Near the end of its last helix, the target shows a phenylalanine, a broad greasy ring with polar and charged neighbours, and several parts of the binder meet around it. The target is the divalent-cation tolerance protein CutA, and the binder is a nanobody, a single antibody domain that reaches out with three loops, CDR1 to CDR3. Whether each change raises, lowers or preserves binding is a computed judgement, and the structures are computed too; nothing here is measured.

Target sequence: MTHQTKLIYVFWMCREKQEAKKIIRGLLDQRLIACASIFPEVESIYRWEGKIEESQEVKVILKTTLKHFGAAQSYIQKHCSYEVPEILQVDIAQGNPRYLSWVVQETSFSDHS

Starting nanobody, the first reference: EVQLVESGGGLVQAGESLRLSCAASGSTYNILYMGWYRQPPGKQREGVAAITERGTLQYAESVKGRFAISKANAKNTVYLQMNSLRPEDTAVYYCKVIVNFVDYWGQGTQVTVSS

Backbone model:
Amino acid sequence: MTHQTKLIYVFWMCREKQEAKKIIRGLLDQRLIACASIFPEVESIYRWEGKIEESQEVKVILKTTLKHFGAAQSYIQKHCSYEVPEILQVDIAQGNPRYLSWVVQETSFSDHS
Amino acid sequence: EVQLVESGGGLVQAGESLRLSCAASGSTYNILYMGWYRQPPGKQREGVAAITERGTLQYAESVKGRFAISKANAKNTVYLQMNSLRPEDTAVYYCKVIVNFVDYWGQGTQVTVSS
Repeated sequence: MTHQTKLIYVFWMCREKQEAKKIIRGLLDQRLIACASIFPEVESIYRWEGKIEESQEVKVILKTTLKHFGAAQSYIQKHCSYEVPEILQVDIAQGNPRYLSWVVQETSFSDHS
Repeated sequence: EVQLVESGGGLVQAGESLRLSCAASGSTYNILYMGWYRQPPGKQREGVAAITERGTLQYAESVKGRFAISKANAKNTVYLQMNSLRPEDTAVYYCKVIVNFVDYWGQGTQVTVSS
């Protein structure tokens, strides 16, 4: 339905924990998210310029609604230290209704339409 | 289906008060959120005040101390008491109600504050 509120996670990889906390506080202040979980010591392993590389990063899972994804992404990109940060939408198919209601209530004030 | 009826807008002088009301009717089971938003002339709609189903209050910084939101659960009605009105409060005021994860918006009521 065009008016149905869709709940999402936003998966975001950040360089370090203090940067993540600062940006999360800004997102909360604007009511663009209801909650964030920080996984502070994540090892990323990937191929880069022909070599397998390893780095330590911070994984953040944000809880919000679909209508706020664009604004949250823009805020993260503006303030994070990575040039091309991983910022992914993950749809929530279902969940505890009382928890989902709380997410909606915490983020609806920032709605423009 | 949910219908919203807004009332209480009008023309007032700076410093005066108005009280807006918004009554929700129809399939109003599970109201999660009731709020007021405003659209000043030539500007984007912005949040003014809101109250959640558990009674948590939210206010824009520009209206704290002057505006008060309240609700009457038995009437499914939300109120906005607007005191010490300023010309910059001039806007179309919209009621928003979220019922069962669906957003409903009122048609808007004009508030004009003259200097």

Residues are numbered sequentially along each chain as shown. That phenylalanine is the target's F109. In the starting model, the binder's Y33, Y37, A50 and Q58 all pack around or bond to it. CDR3 runs alongside, with F101 in a nonpolar patch formed by the target's L100, S101 and V104, while K96 and D103 form salt bridges with the target's D111 and K67.

Begin in CDR2, where the side chain of the binder's E53 hydrogen-bonds to the target's Q105. Indicate whether E53L raises, lowers or preserves binding to the target. It is predicted to lower it, so the reference stays. L53 reaches Q105 only through its backbone, and the nearby Q58 loses its hydrogen bond to the backbone of Q105. Leucine's side chain cannot hydrogen-bond, which probably makes it a poor partner for a polar glutamine.

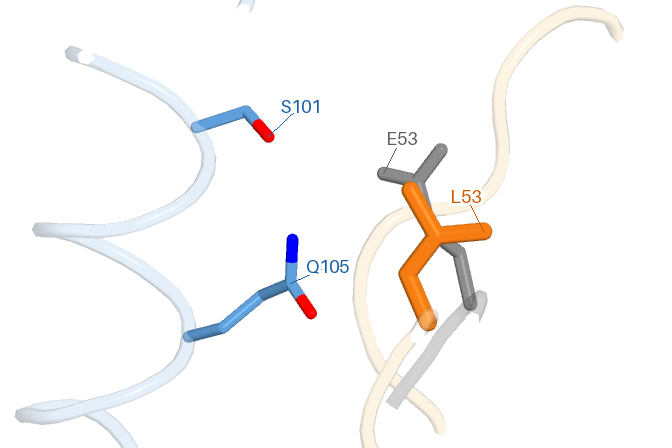
Close-up of E53L, with the old side chain in gray, the new one in orange and the target's S101 and Q105 in blue. Throughout, dashed lines are the polar contacts of just the one model drawn; the text counts only contacts that most of the models share.

The next variant carries two replacements, Y33H in CDR1 and R54G in CDR2. Y33 packs on the target's S108 and hydrogen-bonds to the backbone of F109; R54 sits near the target's R98, a like charge. Would the pair make the binder better? Probably not; it looks far worse, and the reference is kept. The model gives no reliable placement for this variant, so its contacts cannot be read. Histidine is smaller than tyrosine and lacks its phenol, a plausible handicap, but the two replacements cannot be told apart here.

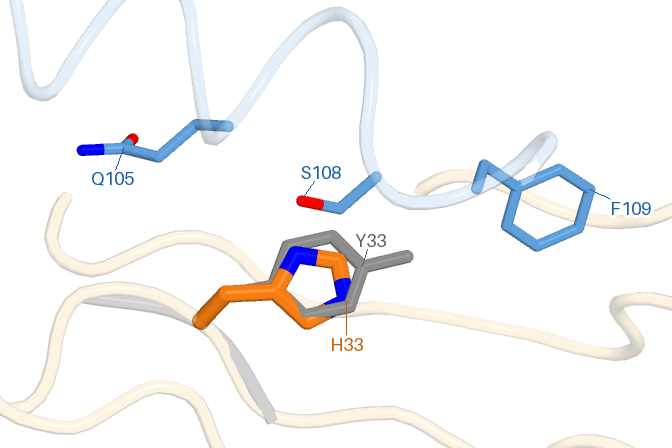
Close-up of Y33H, laid onto the earlier design's pose, with the target's Q105, S108 and F109.

Return to E53 and its side-chain bond to the target's Q105. Statement: E53K would impair recognition of the target. True? Not true; recognition is predicted to stay about the same. With no gain, the reference does not change. K53 meets Q105 through its backbone, T52 and R54 add hydrogen bonds to the same glutamine, and R45 loses its packing on the target's H112. Lysine, unlike leucine, keeps this spot polar, which may be why it is better tolerated.

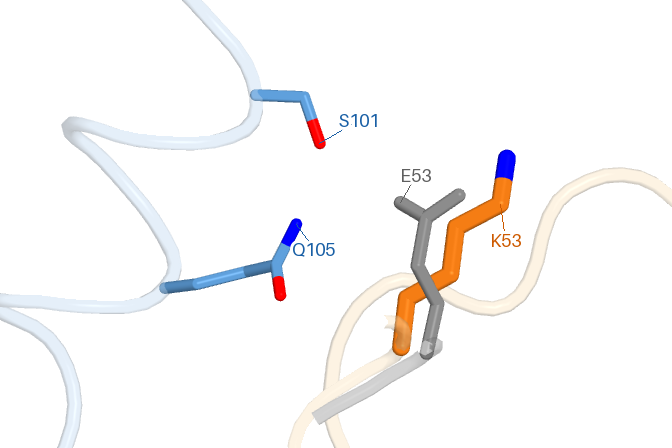
Close-up of E53K, with the target's S101 and Q105.

Now pair Q58V with K96T. Q58, in CDR2, packs on the target's R31 and F109 and hydrogen-bonds to the backbone of Q105; K96, in CDR3, forms the salt bridge with D111. Is this version a better binder than the reference? No, it is predicted to be a much poorer one, and it is set aside. No dependable pose comes with it. Threonine carries no charge, so the salt bridge with D111 cannot form, a likely cost; how much Q58V contributes is unknown.

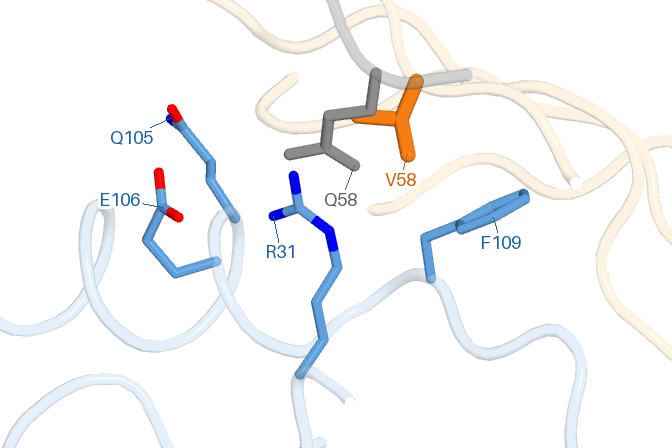
Close-up of Q58V, with the target's R31, Q105, E106 and F109.

What if K96 keeps its charge? Take K96R together with L32P, where L32 is a CDR1 residue packing on the target's S101. How would you describe the impact on binding? Negative, most likely, and the reference remains in place. R96 keeps the salt bridge with D111 and adds a hydrogen bond to the backbone of S108, yet P32 has only a faint contact with Q105, and Q44 and R45 both lose their packing on H112. Proline's rigid ring may disturb the loop, but the pair does not isolate it.

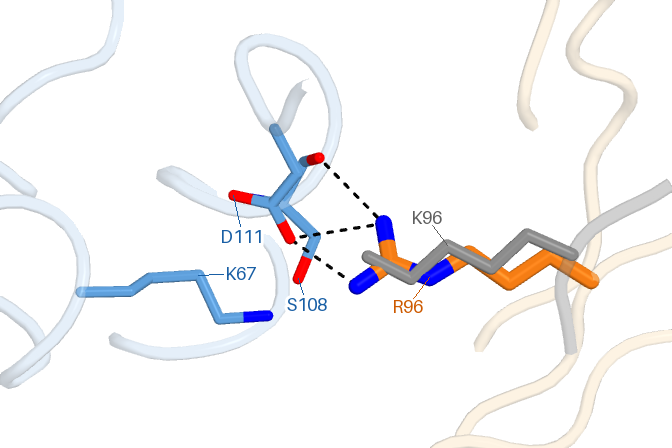
Close-up of K96R, with the target's K67, S108 and D111.

At the far end of CDR3, D103 forms a salt bridge with the target's K67, although the target's acidic D111 is also close. Indicate whether D103E raises, lowers or preserves binding. The prediction is that it lowers it, so D103 stays. E103 retains the salt bridge and gains a backbone-to-backbone bond with H3, while R45 loses its packing on H112 and W105 its packing on S113. The charge is unchanged, so the extra length of glutamate is the likelier problem.

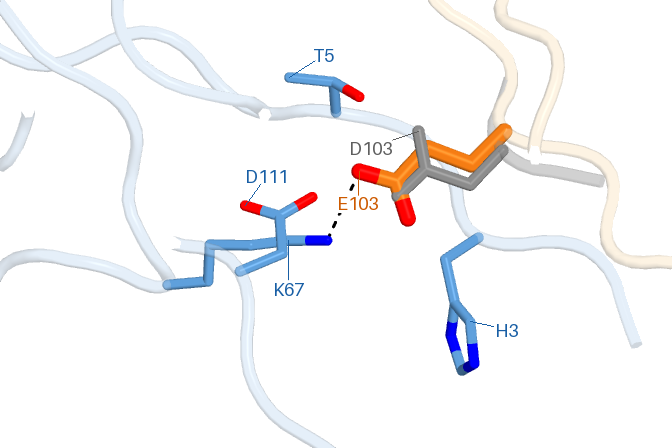
Close-up of D103E, with the target's H3, T5, K67 and D111.

Consider K96R again, this time beside F101W. F101 packs on the target's L100, S101 and V104, and its backbone bonds to T5. Would this variant be better? Probably not; it looks far worse, and F101 and K96 are both retained. The variant has no pose worth interpreting. Tryptophan is bulkier than phenylalanine and may not fit the patch, but K96R is present too, so this remains a guess.

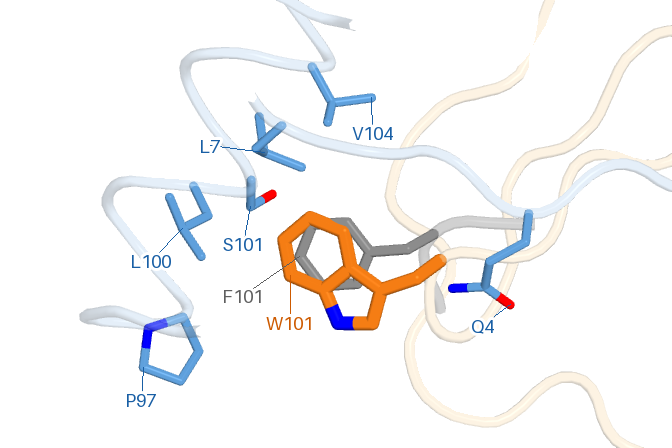
Close-up of F101W, with the target's Q4, L7, P97, L100, S101 and V104.

Next come L32M and I98E together. L32 packs on the target's S101, and I98, in CDR3, packs on V104. Statement: this pair would impair recognition of the target. True? True, recognition would be severely impaired, according to the prediction, and the reference holds. Its contacts cannot be modelled with confidence. Glutamate would set a negative charge against the nonpolar V104, a likely penalty, though L32M could share the blame.

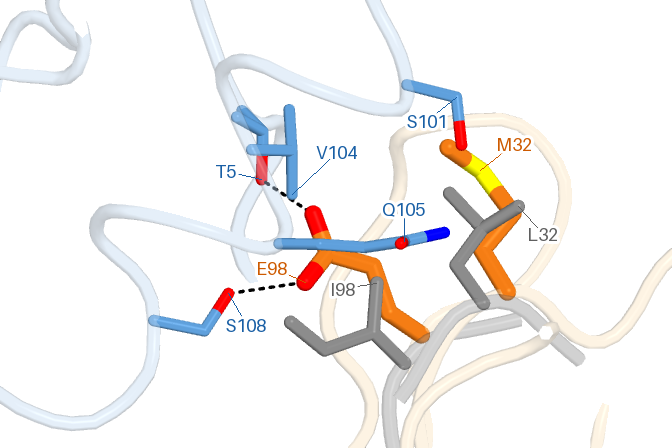
Close-up of L32M and I98E, with the target's T5, S101, V104, Q105 and S108.

Y33M and K96I now arrive as a pair, replacing the tyrosine that bonds to the backbone of the target's F109 and the lysine paired with D111. Is this the better binder? No, it is predicted to be far poorer, and neither replacement is carried forward. Again the pose is too uncertain to use. Both new side chains are nonpolar, so neither the tyrosine's hydrogen bond nor the lysine's salt bridge can be kept; which loss matters more is not shown.

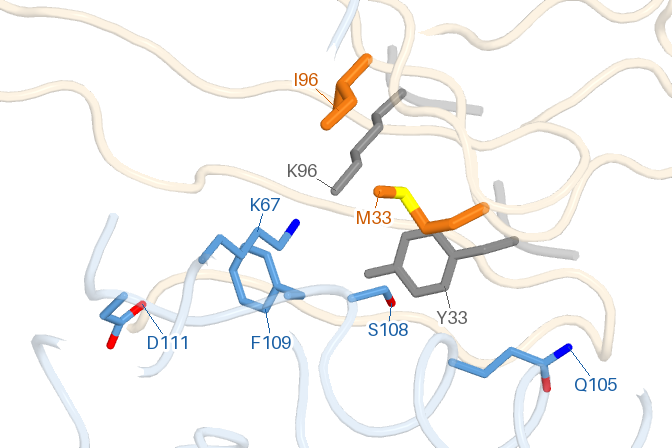
Close-up of Y33M and K96I, with the target's K67, Q105, S108, F109 and D111.

F101 can also be tested alone. How would you describe the impact of F101L on a residue that packs on the target's L100, S101 and V104? Negative, most likely, so phenylalanine stays. L101 keeps its backbone bonds to T5 and its packing on L100 and V104, but no longer packs on S101. Elsewhere, Q44 loses H112 and W105 loses S113. Leucine is smaller and has no aromatic ring, so it probably fills the patch less well.

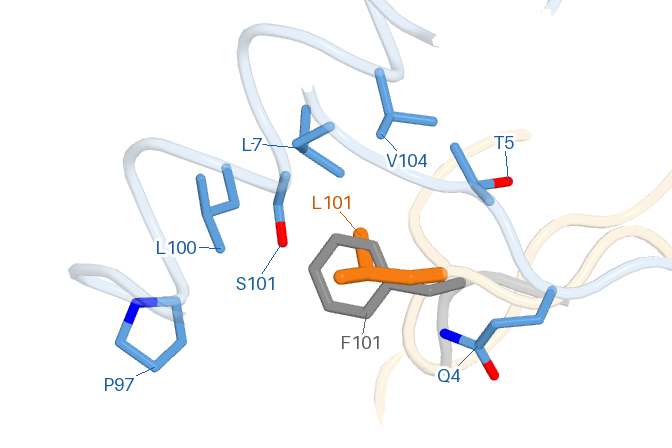
Close-up of F101L, with the target's Q4, T5, L7, P97, L100, S101 and V104.

The next variant joins L32V to R54H. L32 packs on the target's S101, and R54 sits by the like-charged R98. Indicate whether the pair raises, lowers or preserves binding. It is predicted to raise it, and this variant becomes the new reference. V32 packs on Q105, H54 lies only loosely near R98 and Q105, and F101 gains packing on P97, although Q58 gives up its hydrogen bond to the backbone of Q105. Histidine usually carries less positive charge than arginine, so repulsion from R98 may ease. The two replacements are not separated.

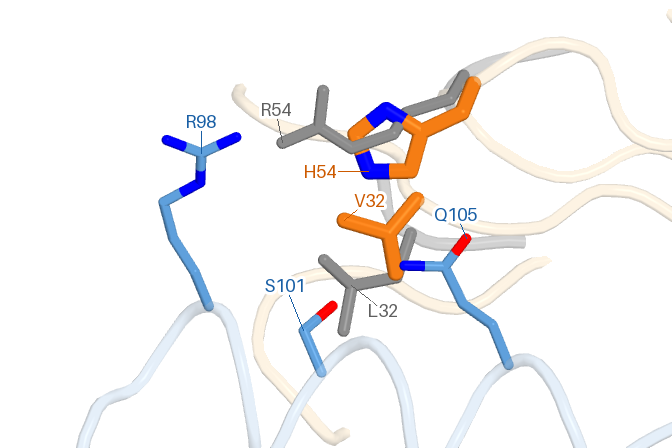
Close-up of L32V and R54H, with the target's R98, S101 and Q105.

On this new reference, try K96Y with Y104F. K96 still pairs with the target's D111, and Y104, also in CDR3, packs on T2. Would the binder improve? Probably not; it looks far worse, and the reference is unchanged. No credible pose is available. Tyrosine lacks lysine's positive charge, so the salt bridge with D111 would be lost, a likely cause, though Y104F cannot be excluded.

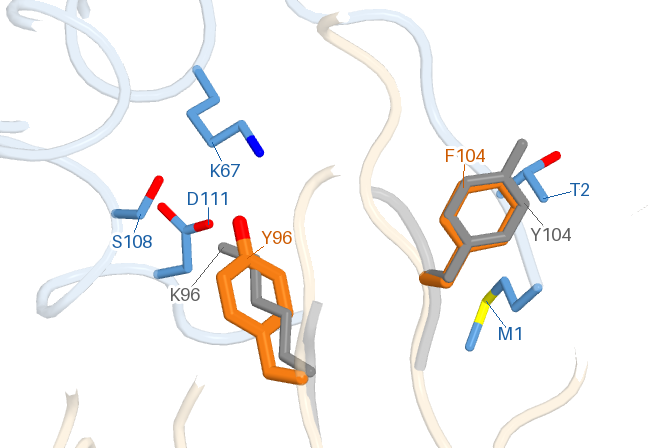
Close-up of K96Y and Y104F, laid onto the earlier design's pose, with the target's M1, T2, K67, S108 and D111.

Y33 now packs on both Q105 and S108 of the target while bonding to the backbone of F109. Statement: Y33M, made alone, would impair recognition. True? True, and the predicted impairment is large; Y33 is kept. The model cannot settle on a pose. Methionine has neither the ring nor the hydroxyl of tyrosine, and with no second replacement present, the predicted drop belongs to this position.

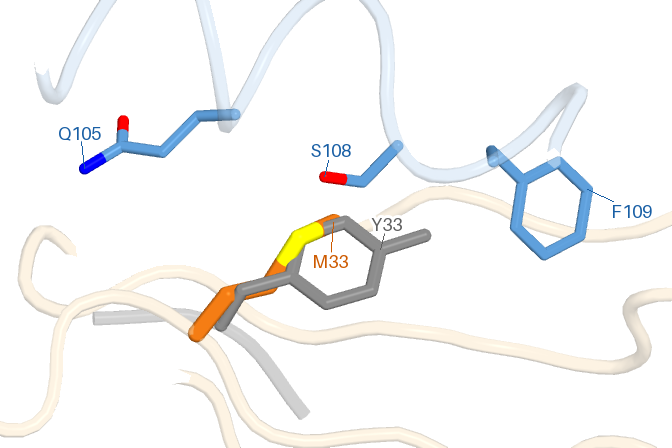
Close-up of Y33M, with the target's Q105, S108 and F109.

D103 has its salt bridge with the target's K67 and, in this reference, a backbone-to-backbone bond with H3. Is the D103N version a better binder? No, the prediction makes it a much poorer one, so the aspartate remains. Its binding pose is unresolved. Asparagine is close to aspartate in size but has no charge, so losing the salt bridge with K67 is the likely reason.

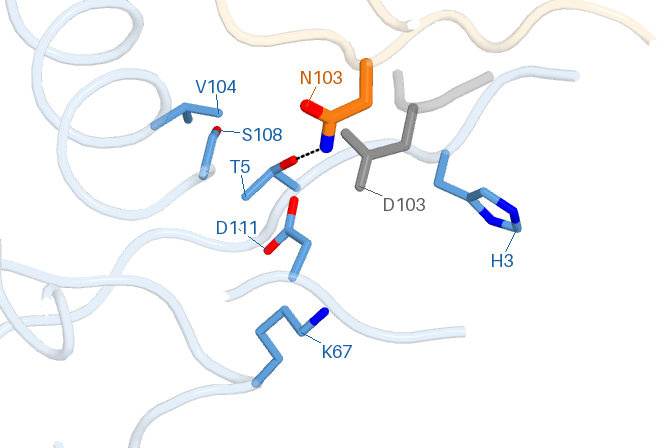
Close-up of D103N, with the target's H3, T5, K67, V104, S108 and D111.

A gentler test of Y33 keeps the ring and removes only the hydroxyl. How would you describe the impact of Y33F on binding? Negative, most likely, though less severe than with methionine; the reference stands. F33 still packs on the target's S108, but its packing on Q105 and its hydrogen bond to the backbone of F109 are gone. K96 gains a hydrogen bond to the backbone of S108, which evidently does not compensate. Phenylalanine has no hydroxyl with which to make the lost bond.

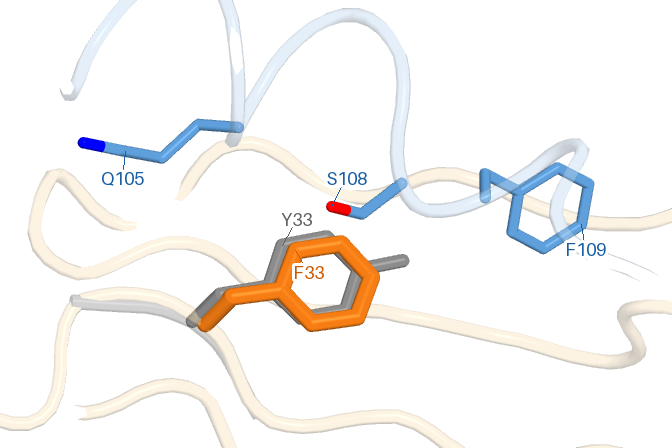
Close-up of Y33F in the first reference to carry L32V and R54H, with the target's Q105, S108 and F109.

Q58 packs on the target's R31 and F109, and in this reference it has no hydrogen bond to lose. Indicate whether Q58L raises, lowers or preserves binding. It is predicted to raise it, and Q58L joins the reference. L58 packs on the same two residues, while T52 loses its packing on Q105 and D103 its backbone bond with H3. The contacts alone do not explain the gain; a nonpolar side chain may simply suit F109 better.

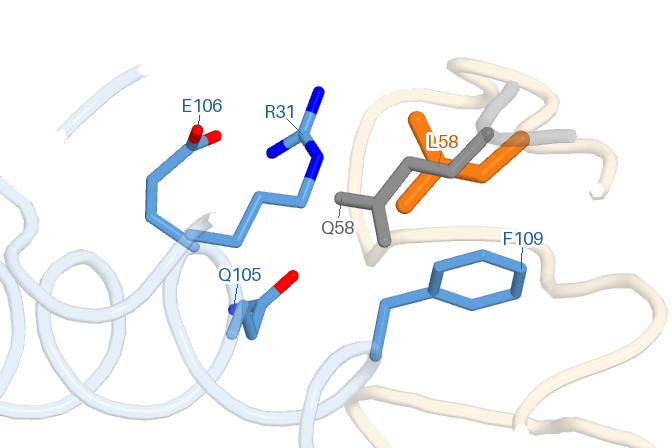
Close-up of Q58L, with the target's R31, Q105, E106 and F109.

Does the altered neighbourhood change the verdict on Y33, which still packs on the target's Q105 and S108 and bonds to the backbone of F109? Would Y33F make this binder better? Probably not; it looks worse, and the tyrosine stays. F33 keeps only the packing on S108. The same hydrogen bond is lost as before, consistent with a useful role for the hydroxyl.

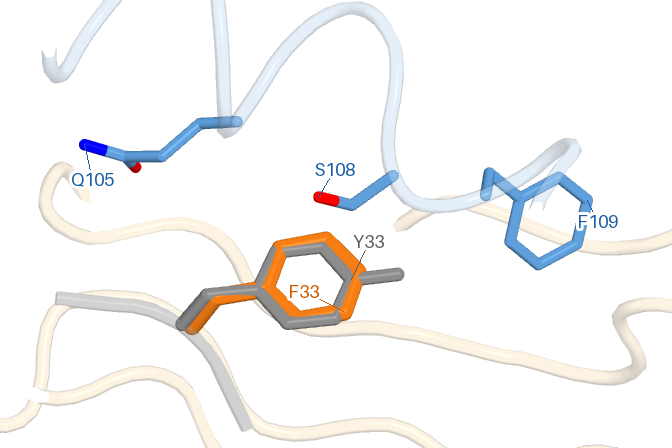
Close-up of Y33F in the reference that also carries Q58L, with the target's Q105, S108 and F109.

The best design overall is therefore the last reference, carrying L32V, R54H and Q58L. It is predicted to bind far better than the starting nanobody, though its modelled interface earns only moderate confidence: EVQLVESGGGLVQAGESLRLSCAASGSTYNIVYMGWYRQPPGKQREGVAAITEHGTLLYAESVKGRFAISKANAKNTVYLQMNSLRPEDTAVYYCKVIVNFVDYWGQGTQVTVSS

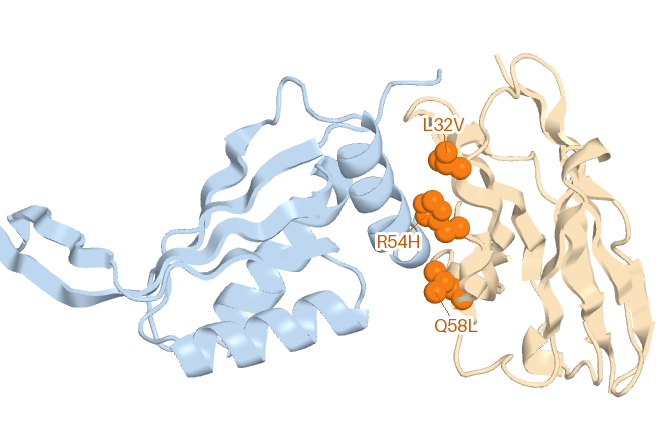
The whole final complex, with the target in pale blue, the binder in pale orange and the side chains that differ from the start as orange spheres.

What, then, does this target want from a binder? Around F109, the predictions favor a tyrosine at position 33, offering both a ring and a hydroxyl: phenylalanine looks worse and methionine far worse. At 58, leucine is favored beside F109 and R31; valine was seen only with K96T, so it remains unjudged.

In the nonpolar patch of L100, S101 and V104, position 101 favors phenylalanine. Leucine appears too small, and tryptophan fails in company with K96R. I98 suits V104, and a charge there is best avoided, though I98E was never tested alone.

For the target's K67, the predictions favor aspartate at 103, with both its charge and its short length: asparagine fares far worse and glutamate worse. For D111, a positive charge at 96 is the sensible choice. Every uncharged replacement there fares far worse, but always beside another change, and arginine has no clean test.

Near Q105, position 53 should stay polar, since glutamate and lysine look equal and leucine worse. Valine at 32 and histidine at 54 are favored as a pair, with their separate shares unknown; proline at 32 is a doubtful choice.